Researcher: The starting design is a 65-residue minibinder against a NusG-like N-terminal domain-containing protein.

Target: MKWFAIKTKAKNEFKARDFFSSFDVESYVPFFKTKRVWSDRVKKINSPAMPGYAFFKLNKLDYNLINLNPYTKSVVKDTNGMPAVITENEISVLKNYLNGVGTNDKFFNCDVGEKVKIISGPMIYKNGVVEKINNKTVTITLKSLNIKVVINKGDLIAA

Starting binder: GVEKYLREYREIRGSAFFLELNDFFDRVFSEIREDESKSDAERDRNFLVMFREFLQALEEFLKSQ

Folding the sequences together gives this model.
């Protein structure tokens, strides 16, 4: 089994993955979880980390199956013009980064008393504990300095 | 080619927090995909180069935790 990549039709990465899955082809689209505000609610959405690309795994390349996928534009090729082979380790790095660590999520999801890390501004990389959650900001206590600061939600991640 | 992206990457590397790295590569992959001034072969080559750079950055981040 080898991993390959396709270029997908615009904004159809997850549909291309789902098509391959319907034929029992293992497939993968790396994505970030993000938050979007709609009218009167917050909606969680998945944004492709590599817009316009999807990965899939086959014993051997099958252009008939790949071209049957209505969301395929083309197969990614190496410098020799052959389908580029993506290693299992490369796929594992992506999955470990995007699924296991969780520290790159722009979506603030912490309660009072939980640990956070500042990711921008003059207090970057300092750890704190959530004291109060407001609409757009969070009051945290910085343990190393024993002070309270008010930080925008977009500048914090779970620690 | 990819030289402008590699130069930009070097500039953020010393100060980069993970989020800046993430935003940088998201933009890079979109621009490579949409660059109609390049042939399909050239876009694929550029994608593979930057894909492997991205994986190296991710591995370094994972080791630093």
């Amino acid at each position: 089994m080898k991993w390959f990549a396709i270029k997908t039709k615009a904004k159809n990465e997850f549909k291309a993955r789902d098509f391959f899955s319907s034929f029992d082809v293992e497939s993968y689209v790396p994505f970030f979880k993000t938050k979007r505000v709609w009218s009167d609610r917050v909606k969680k959405i998945n944004s492709p980390a590599m817009p316009g690309y999807a990965f899939f795994k086959l014993n051997k390349l099958d252009y008939n199956l790949i071209n049957l996928n209505p969301y395929t534009k083309s197969v990614v090729k190496d410098t020799n013009g052959m389908p580029a082979v993506i290693t299992e380790n490369e796929i594992s790095v992506l999955k470990n980064y995007l699924n296991g660590v969780g520290t790159n999520d722009k979506f603030f999801n912490c309660d009072v008393g939980e640990k956070v890390k500042i990711i921008s501004g003059p207090m970057i990389y300092k750890n704190g504990v959530v004291e109060k959650i407001n609409n757009k900001t969070v009051t945290i206590t910085l343990k190393s300095l024993n002070i309270k600061v008010v930080i925008n939600k977009g500048d914090l991640i779970a620690a | 080619g990819v030289e402008k992206y590699l130069r930009e990457y070097r500039e953020i590397r010393g100060s980069a927090f993970f989020l800046e790295l993430n935003d940088f590569f998201d933009r890079v992959f979109s621009e490579i995909r949409e660059d109609e001034s390049k042939s399909d072969a050239e876009r694929d080559r550029n994608f593979l180069v930057m894909f492997r750079e991205f994986l190296q950055a991710l591995e370094e981040f994972l080791k630093s935790q």

How does it sit?

Modeller: The structures and binding outcomes here are all computed, not measured. The binder's third helix lays F47, L48, F51 and L55 across a largely hydrophobic target surface that includes M50, Y53, V76 and L94. Binder D40 and D44 pair with target K7, and binder R52 with target E90. The second helix runs alongside, reaching target F32, M50 and Y53.

Researcher: Binder R33 rests on target G52 and Y53, near the like charge of K73. Binder D44 meets target K7, V76 and the K77 backbone. Would R33D with D44E be a gain or a loss for binding?

Modeller: A predicted loss. D33 pairs with target K7 and touches P51, while E44 lies against K7 and hydrogen-bonds to target S74. The pose shifts, and positions 40 and 44 lose their K7 salt bridges. The acids may compete for one lysine, though neither change is isolated.

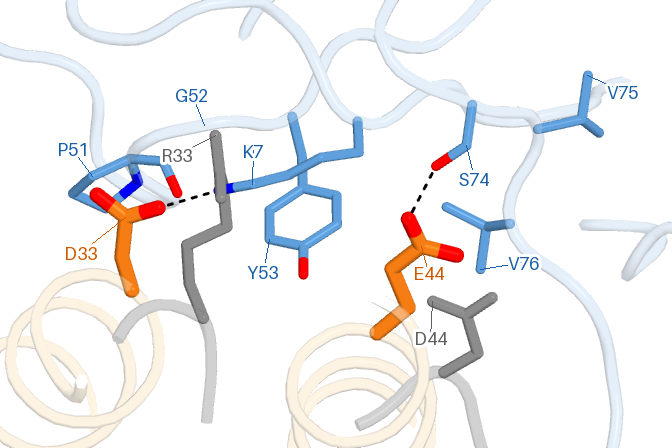
R33D and D44E near target K7, P51 and S74, with old side chains gray, new ones orange and target residues blue. Here and below, any dashes link polar atoms that lie close in one sampled model; the text goes by what most predictions agree on, which may be fewer bonds.

Researcher: Binder F47 sits against target M50, Y53 and V76. How would you describe the impact of F47I?

Modeller: Strongly negative, by prediction, with no reliable pose. Isoleucine is hydrophobic too, but probably cannot fill the space the ring occupies.

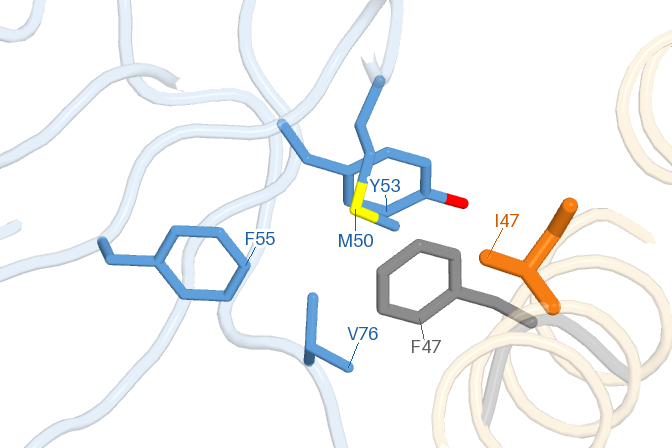
F47I beside target M50, Y53, F55 and V76.

Researcher: Should I prioritize D44R, which replaces an acid paired with target K7?

Modeller: No, predicted binding falls sharply, and the binder's placement becomes uncertain. Arginine probably turns attraction to that lysine into repulsion.

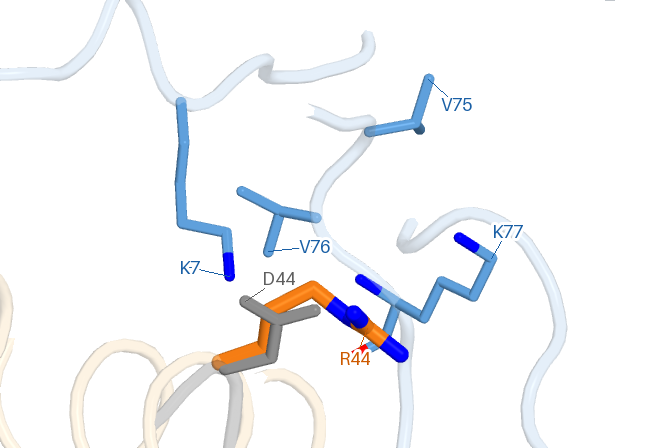
D44R laid onto the earlier pose, near target K7, V76 and K77.

Researcher: Binder L62, late in the third helix, only grazes target V93, N96 and Y97. Is L62A a gain or a loss?

Modeller: A predicted gain, so this design becomes the template for further changes. A62 has no consistent contact here, and the pose shifts, taking binder F18 and N22 off target Y97. A smaller side chain may let the helix settle better, but the contacts don't establish that.

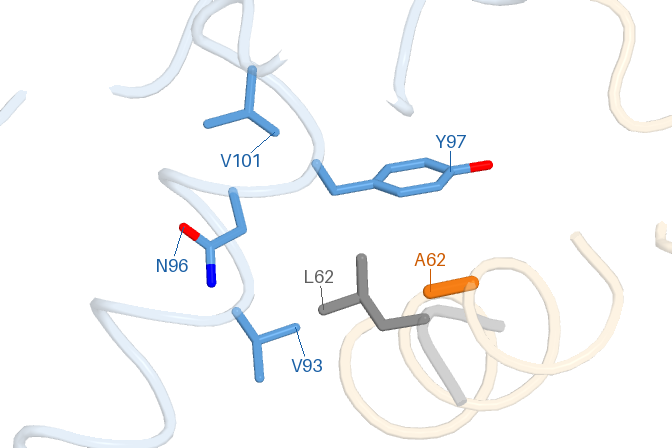
L62A near target V93, N96 and Y97.

Researcher: Binder D44 and R52 form salt bridges with target K7 and E90, respectively. What impact does D44Q with R52V have?

Modeller: A strongly negative one in the predictions, with no dependable pose. Removing both charges may undo two anchors, though I can't divide the blame.

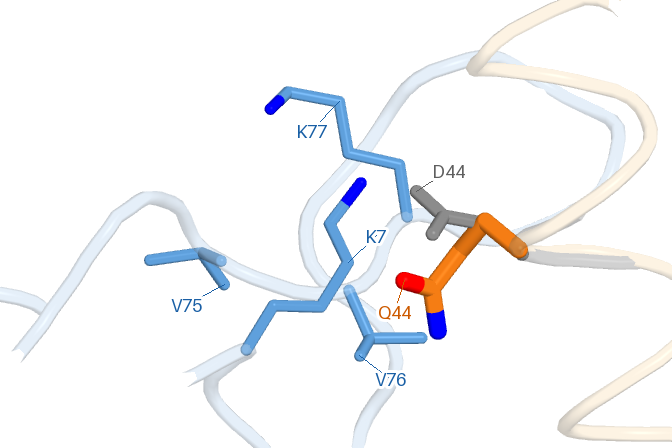
D44Q laid onto the earlier pose, beside target K7, V76 and K77.

Researcher: Binder A16 lies in a loop without lasting target contact. Does A16D deserve priority?

Modeller: Not particularly; predicted binding is about unchanged, and the template stays. The pose shifts, but D16 only brushes target S120, probably too lightly to matter.

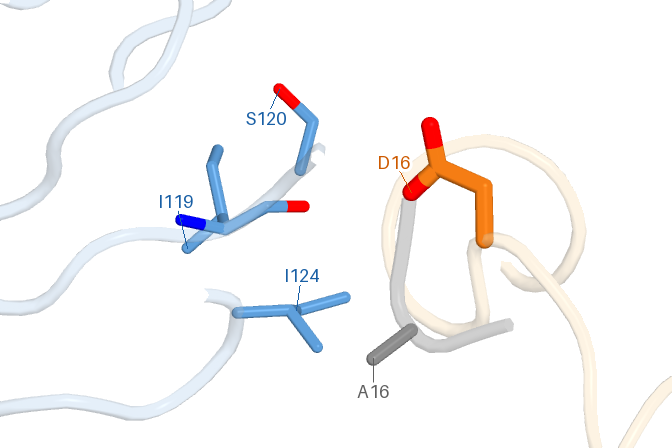
A16D near target I119, S120 and I124, with the old binder laid onto the new pose.

Researcher: Binder F29, in the second helix, touches target M50. Would F29L be a gain or a loss alongside R52V, which removes target E90's partner?

Modeller: A large predicted loss, leaving the pose unresolved. Both designs containing R52V fare badly, which casts suspicion on it, but reduced packing from the smaller leucine could also contribute.

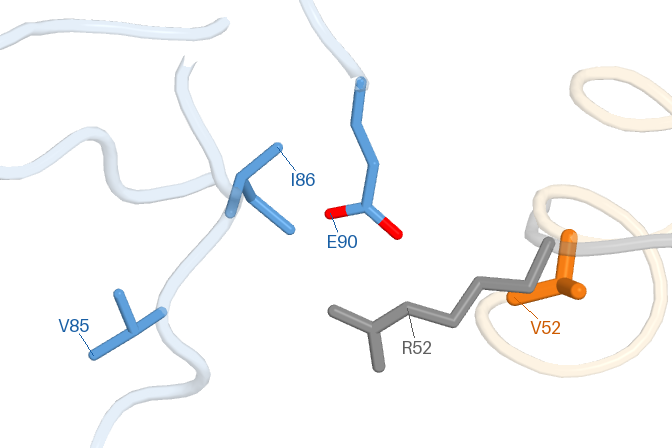
R52V laid onto the earlier pose, near target V85, I86 and E90.

Researcher: Binder S15 is a loop residue with no regular contact, while L58 leans on target Y97. How would you describe S15N with L58R?

Modeller: Negative for predicted binding. N15 stays free and R58 still meets Y97. In the shifted pose, binder F54 gains target Y97 while binder F51 loses target L94. A charge may suit this hydrophobic edge poorly, though L58R isn't isolated.

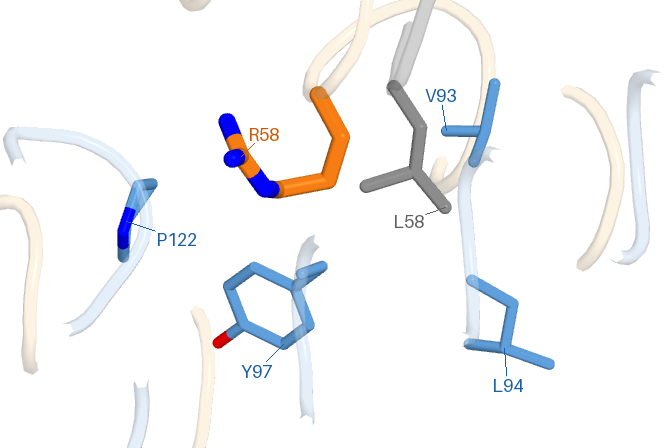
L58R beside target V93, L94 and Y97.

Researcher: In the template, D40 just reaches target K7, and F47 covers target M50, Y53 and V76. Should I prioritize D40E with F47D?

Modeller: No, expected binding drops steeply, and no trustworthy pose emerges. Burying an acid in place of the ring is the likely problem, consistent with the sensitivity to F47I.

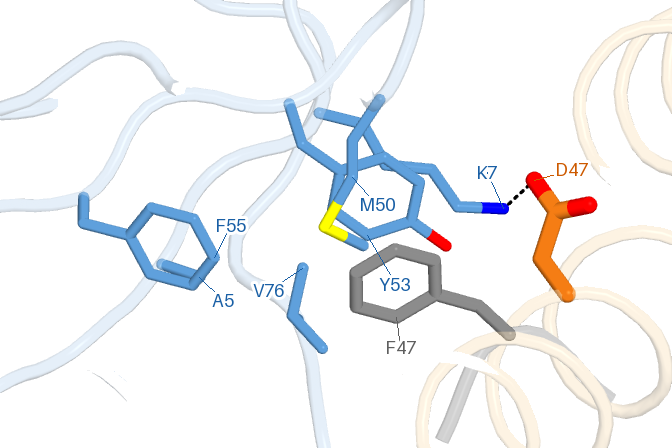
F47D among target M50, Y53, F55 and V76.

Researcher: Binder F29 and F51 share target M50, and F51 also contacts target F55, I86, E90 and L94. Is F29M with F51W a gain or a loss?

Modeller: A large computed loss, without a settled pose. Tryptophan may be too bulky for F51's pocket, although losing the ring at 29 may also hurt.

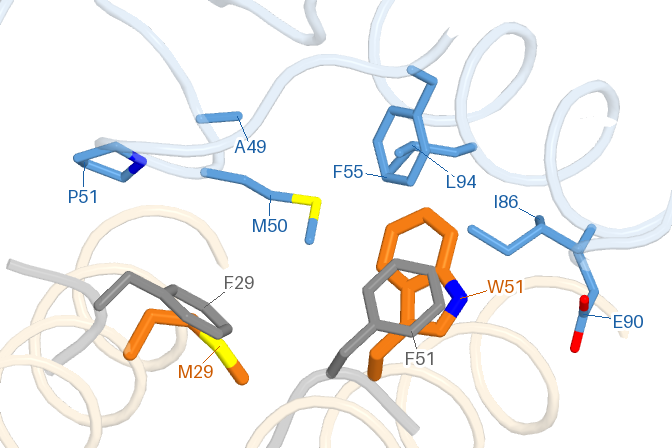
F51W and F29M near target M50, F55, I86 and L94.

Researcher: Binder D26, in the second helix, lies against target P51, and D40 only skims target K7. What is the impact of D26A with D40E?

Modeller: Strongly positive, as predicted, and both enter the template. A26 keeps the P51 contact and E40 forms a salt bridge with K7. Binder F18, L19 and S30 gain target L98, F32 and P51, respectively. Alanine probably spares an acid from a nonpolar surface, while glutamate reaches farther; their shares aren't separated.

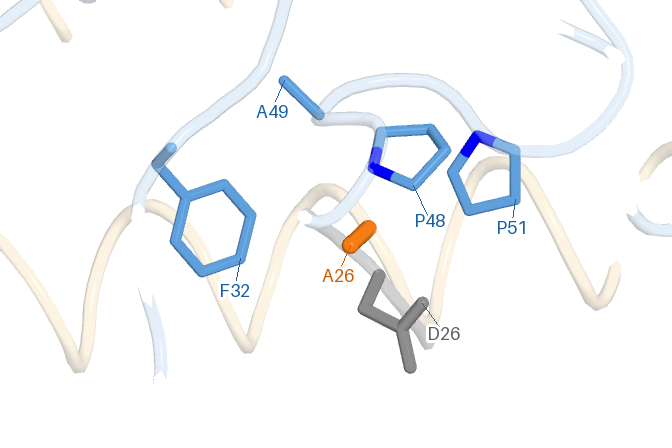
D26A beside target F32, A49 and P51.

Researcher: Binder F25, also in the second helix, hardly reaches target A49. Should I prioritize F25E?

Modeller: No, modelled binding falls a long way. E25 still grazes A49, but binder F18, L19 and R33 lose target L98, F32 and G52, respectively. F25 may support the binder's own fold, holding this helix in position.

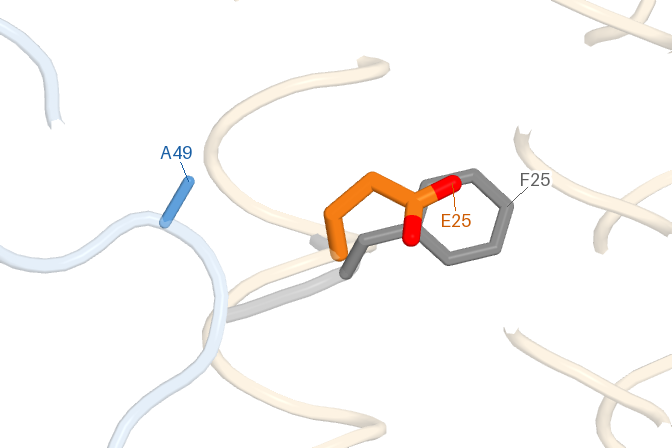
F25E near target A49.

Researcher: Binder F17 sits in the loop with no stable target contact, and D23 touches target F32. Would F17T with D23E be a gain or a loss?

Modeller: A predicted gain, and both are carried forward. T17 remains free and E23 still touches F32, so the contacts don't explain it. Glutamate's extra methylene might cover the ring better, or threonine might suit the loop.

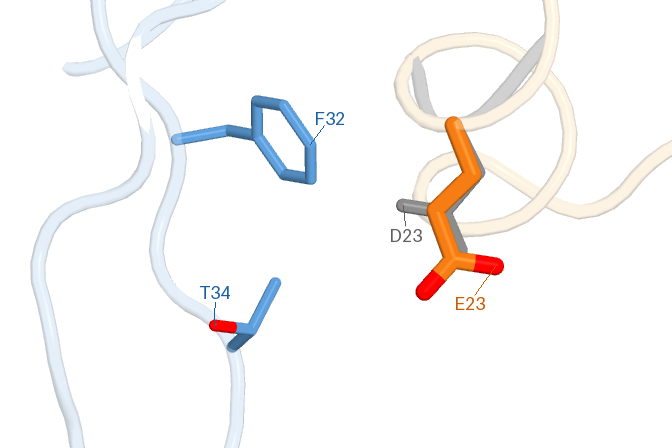
D23E beside target F32 and T34.

Researcher: Binder E40 pairs with target K7, and L48 rests on target V76 and A84. How would you describe E40D with L48Y?

Modeller: Negligible in the predictions, so the template stands. D40 scarcely reaches K7, Y48 keeps A84, and binder F29 gains target Y53. Either the salt bridge at 40 matters little or the altered packing compensates.

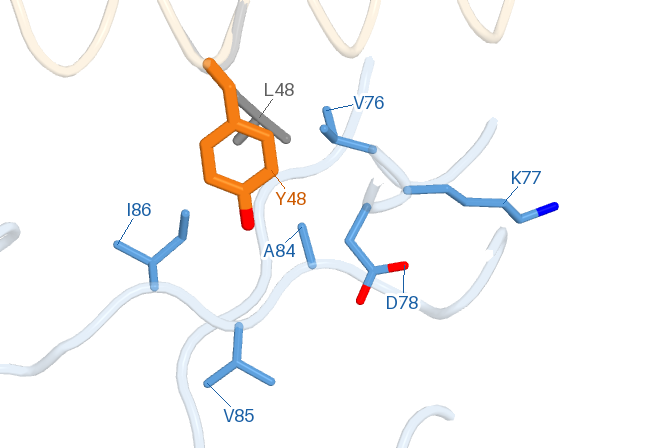
L48Y near target V76 and A84.

Researcher: Binder E23 lies on target F32, and E59 on target V93 and Y97. Is E23R with E59T worth prioritizing?

Modeller: There's no particular reason; expected binding holds level. R23 keeps F32, while T59 only brushes its neighbours. Binder F29 gains target Y53, and binder A26 loses target F32. Side-chain length may matter more than charge at 23.

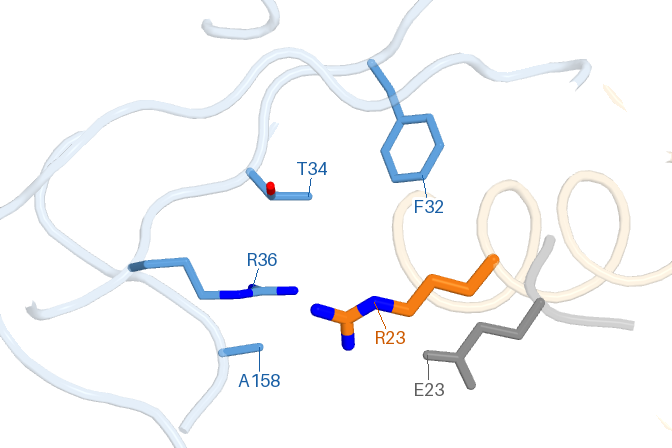
E23R near target F32, T34 and R36.

Researcher: Binder R52 pairs with target E90. Is R52K a gain or a loss?

Modeller: Neither one, by prediction. Lysine preserves the salt bridge, so either long, positive side chain appears to serve.

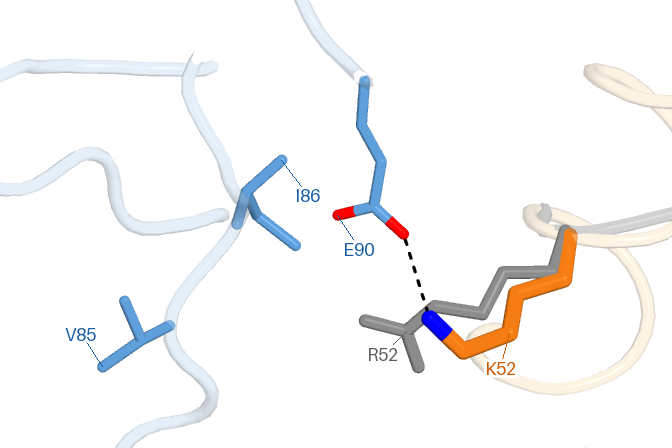
R52K beside target V85, I86 and E90.

Researcher: Binder F18 touches target L98. Binder R33 lies along target K7, G52 and Y53, near K73, and hydrogen-bonds to the T8 and G52 backbones. What impact does F18A with R33M have?

Modeller: Negligible for computed binding. A18 loses contact, while M33 keeps the packing without the hydrogen bonds. Relief from repulsion by K73 may offset those losses.

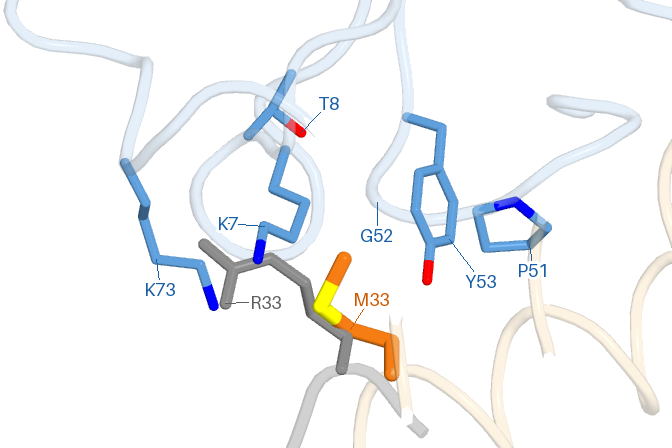
R33M among target K7, G52, Y53 and K73.

Researcher: Should I prioritize L48R, replacing the leucine against target V76 and A84?

Modeller: Not especially; predicted binding is much the same. R48 hydrogen-bonds to the target's K77 backbone and meets D78 and T79. Binder F29 gains target Y53, while binder R52 loses its bridge to target E90. Position 48 seems open enough to trade hydrophobic contacts for polar ones.

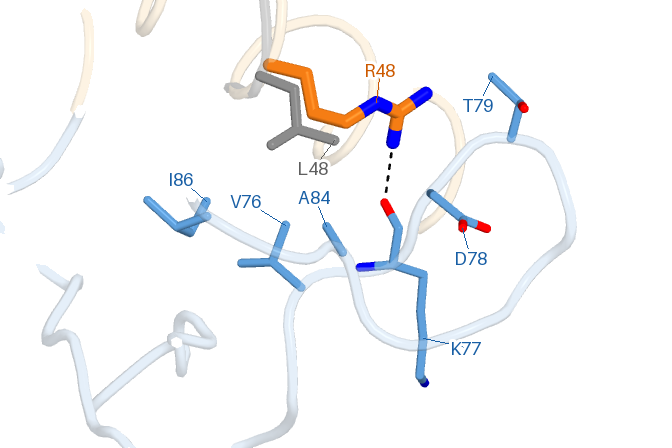
L48R near target K77, D78 and T79.

Researcher: The template still has R33 along target K7, G52 and Y53, and its F54 contacts target A49, M50, L94 and L98. How would you describe R33L with F54E?

Modeller: Negligible, as modelled. L33 retains the packing, but E54 only grazes M50 and L98. Binder A62 gains target F107, and binder S30 loses target P51. The contacts don't explain why losing the ring costs so little; R33L might compensate.

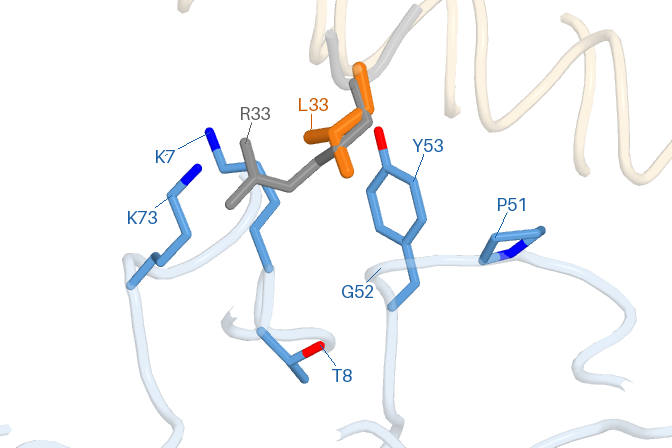
R33L beside target K7, G52 and Y53.

Researcher: Which design comes out best overall?

Modeller: The template carrying F17T, D23E, D26A, D40E and L62A. Its predicted binding is far better than the start's, with a confidently modelled interface in which A62 now touches target Y97.

Final binder: GVEKYLREYREIRGSATFLELNEFFARVFSEIREDESKSEAERDRNFLVMFREFLQALEEFAKSQ

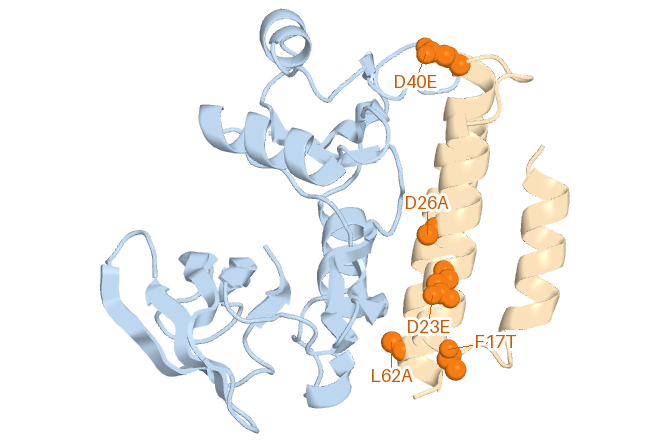
The final complex, with the target pale blue, the binder pale orange and side chains that differ from the start as orange spheres.

Researcher: What does this target want from a binder?

Modeller: The predictions favor phenylalanine at binder positions 47 and 51, over the hydrophobic surface around target M50. The case is clearest for 47, where even isoleucine fares badly. They also favor keeping F25, probably for structural support, and, less certainly, F29 and L58.

Around that center, they favor aspartate at 44 facing target K7, an acid at 40, and arginine or lysine at 52 near target E90, although that salt bridge is not indispensable. Toward target P51 and F32, paired changes point to a small nonpolar residue at 26 and a long side chain at 23. Alanine is preferred to leucine at 62. Position 48 accepts varied side chains, and 33 appears to accept methionine or leucine.

The predictions argue against a positive charge at 44 or an acid at 25. From paired changes only, they also caution against acids at 33 or 47, tryptophan at 51, valine at 52 and arginine at 58.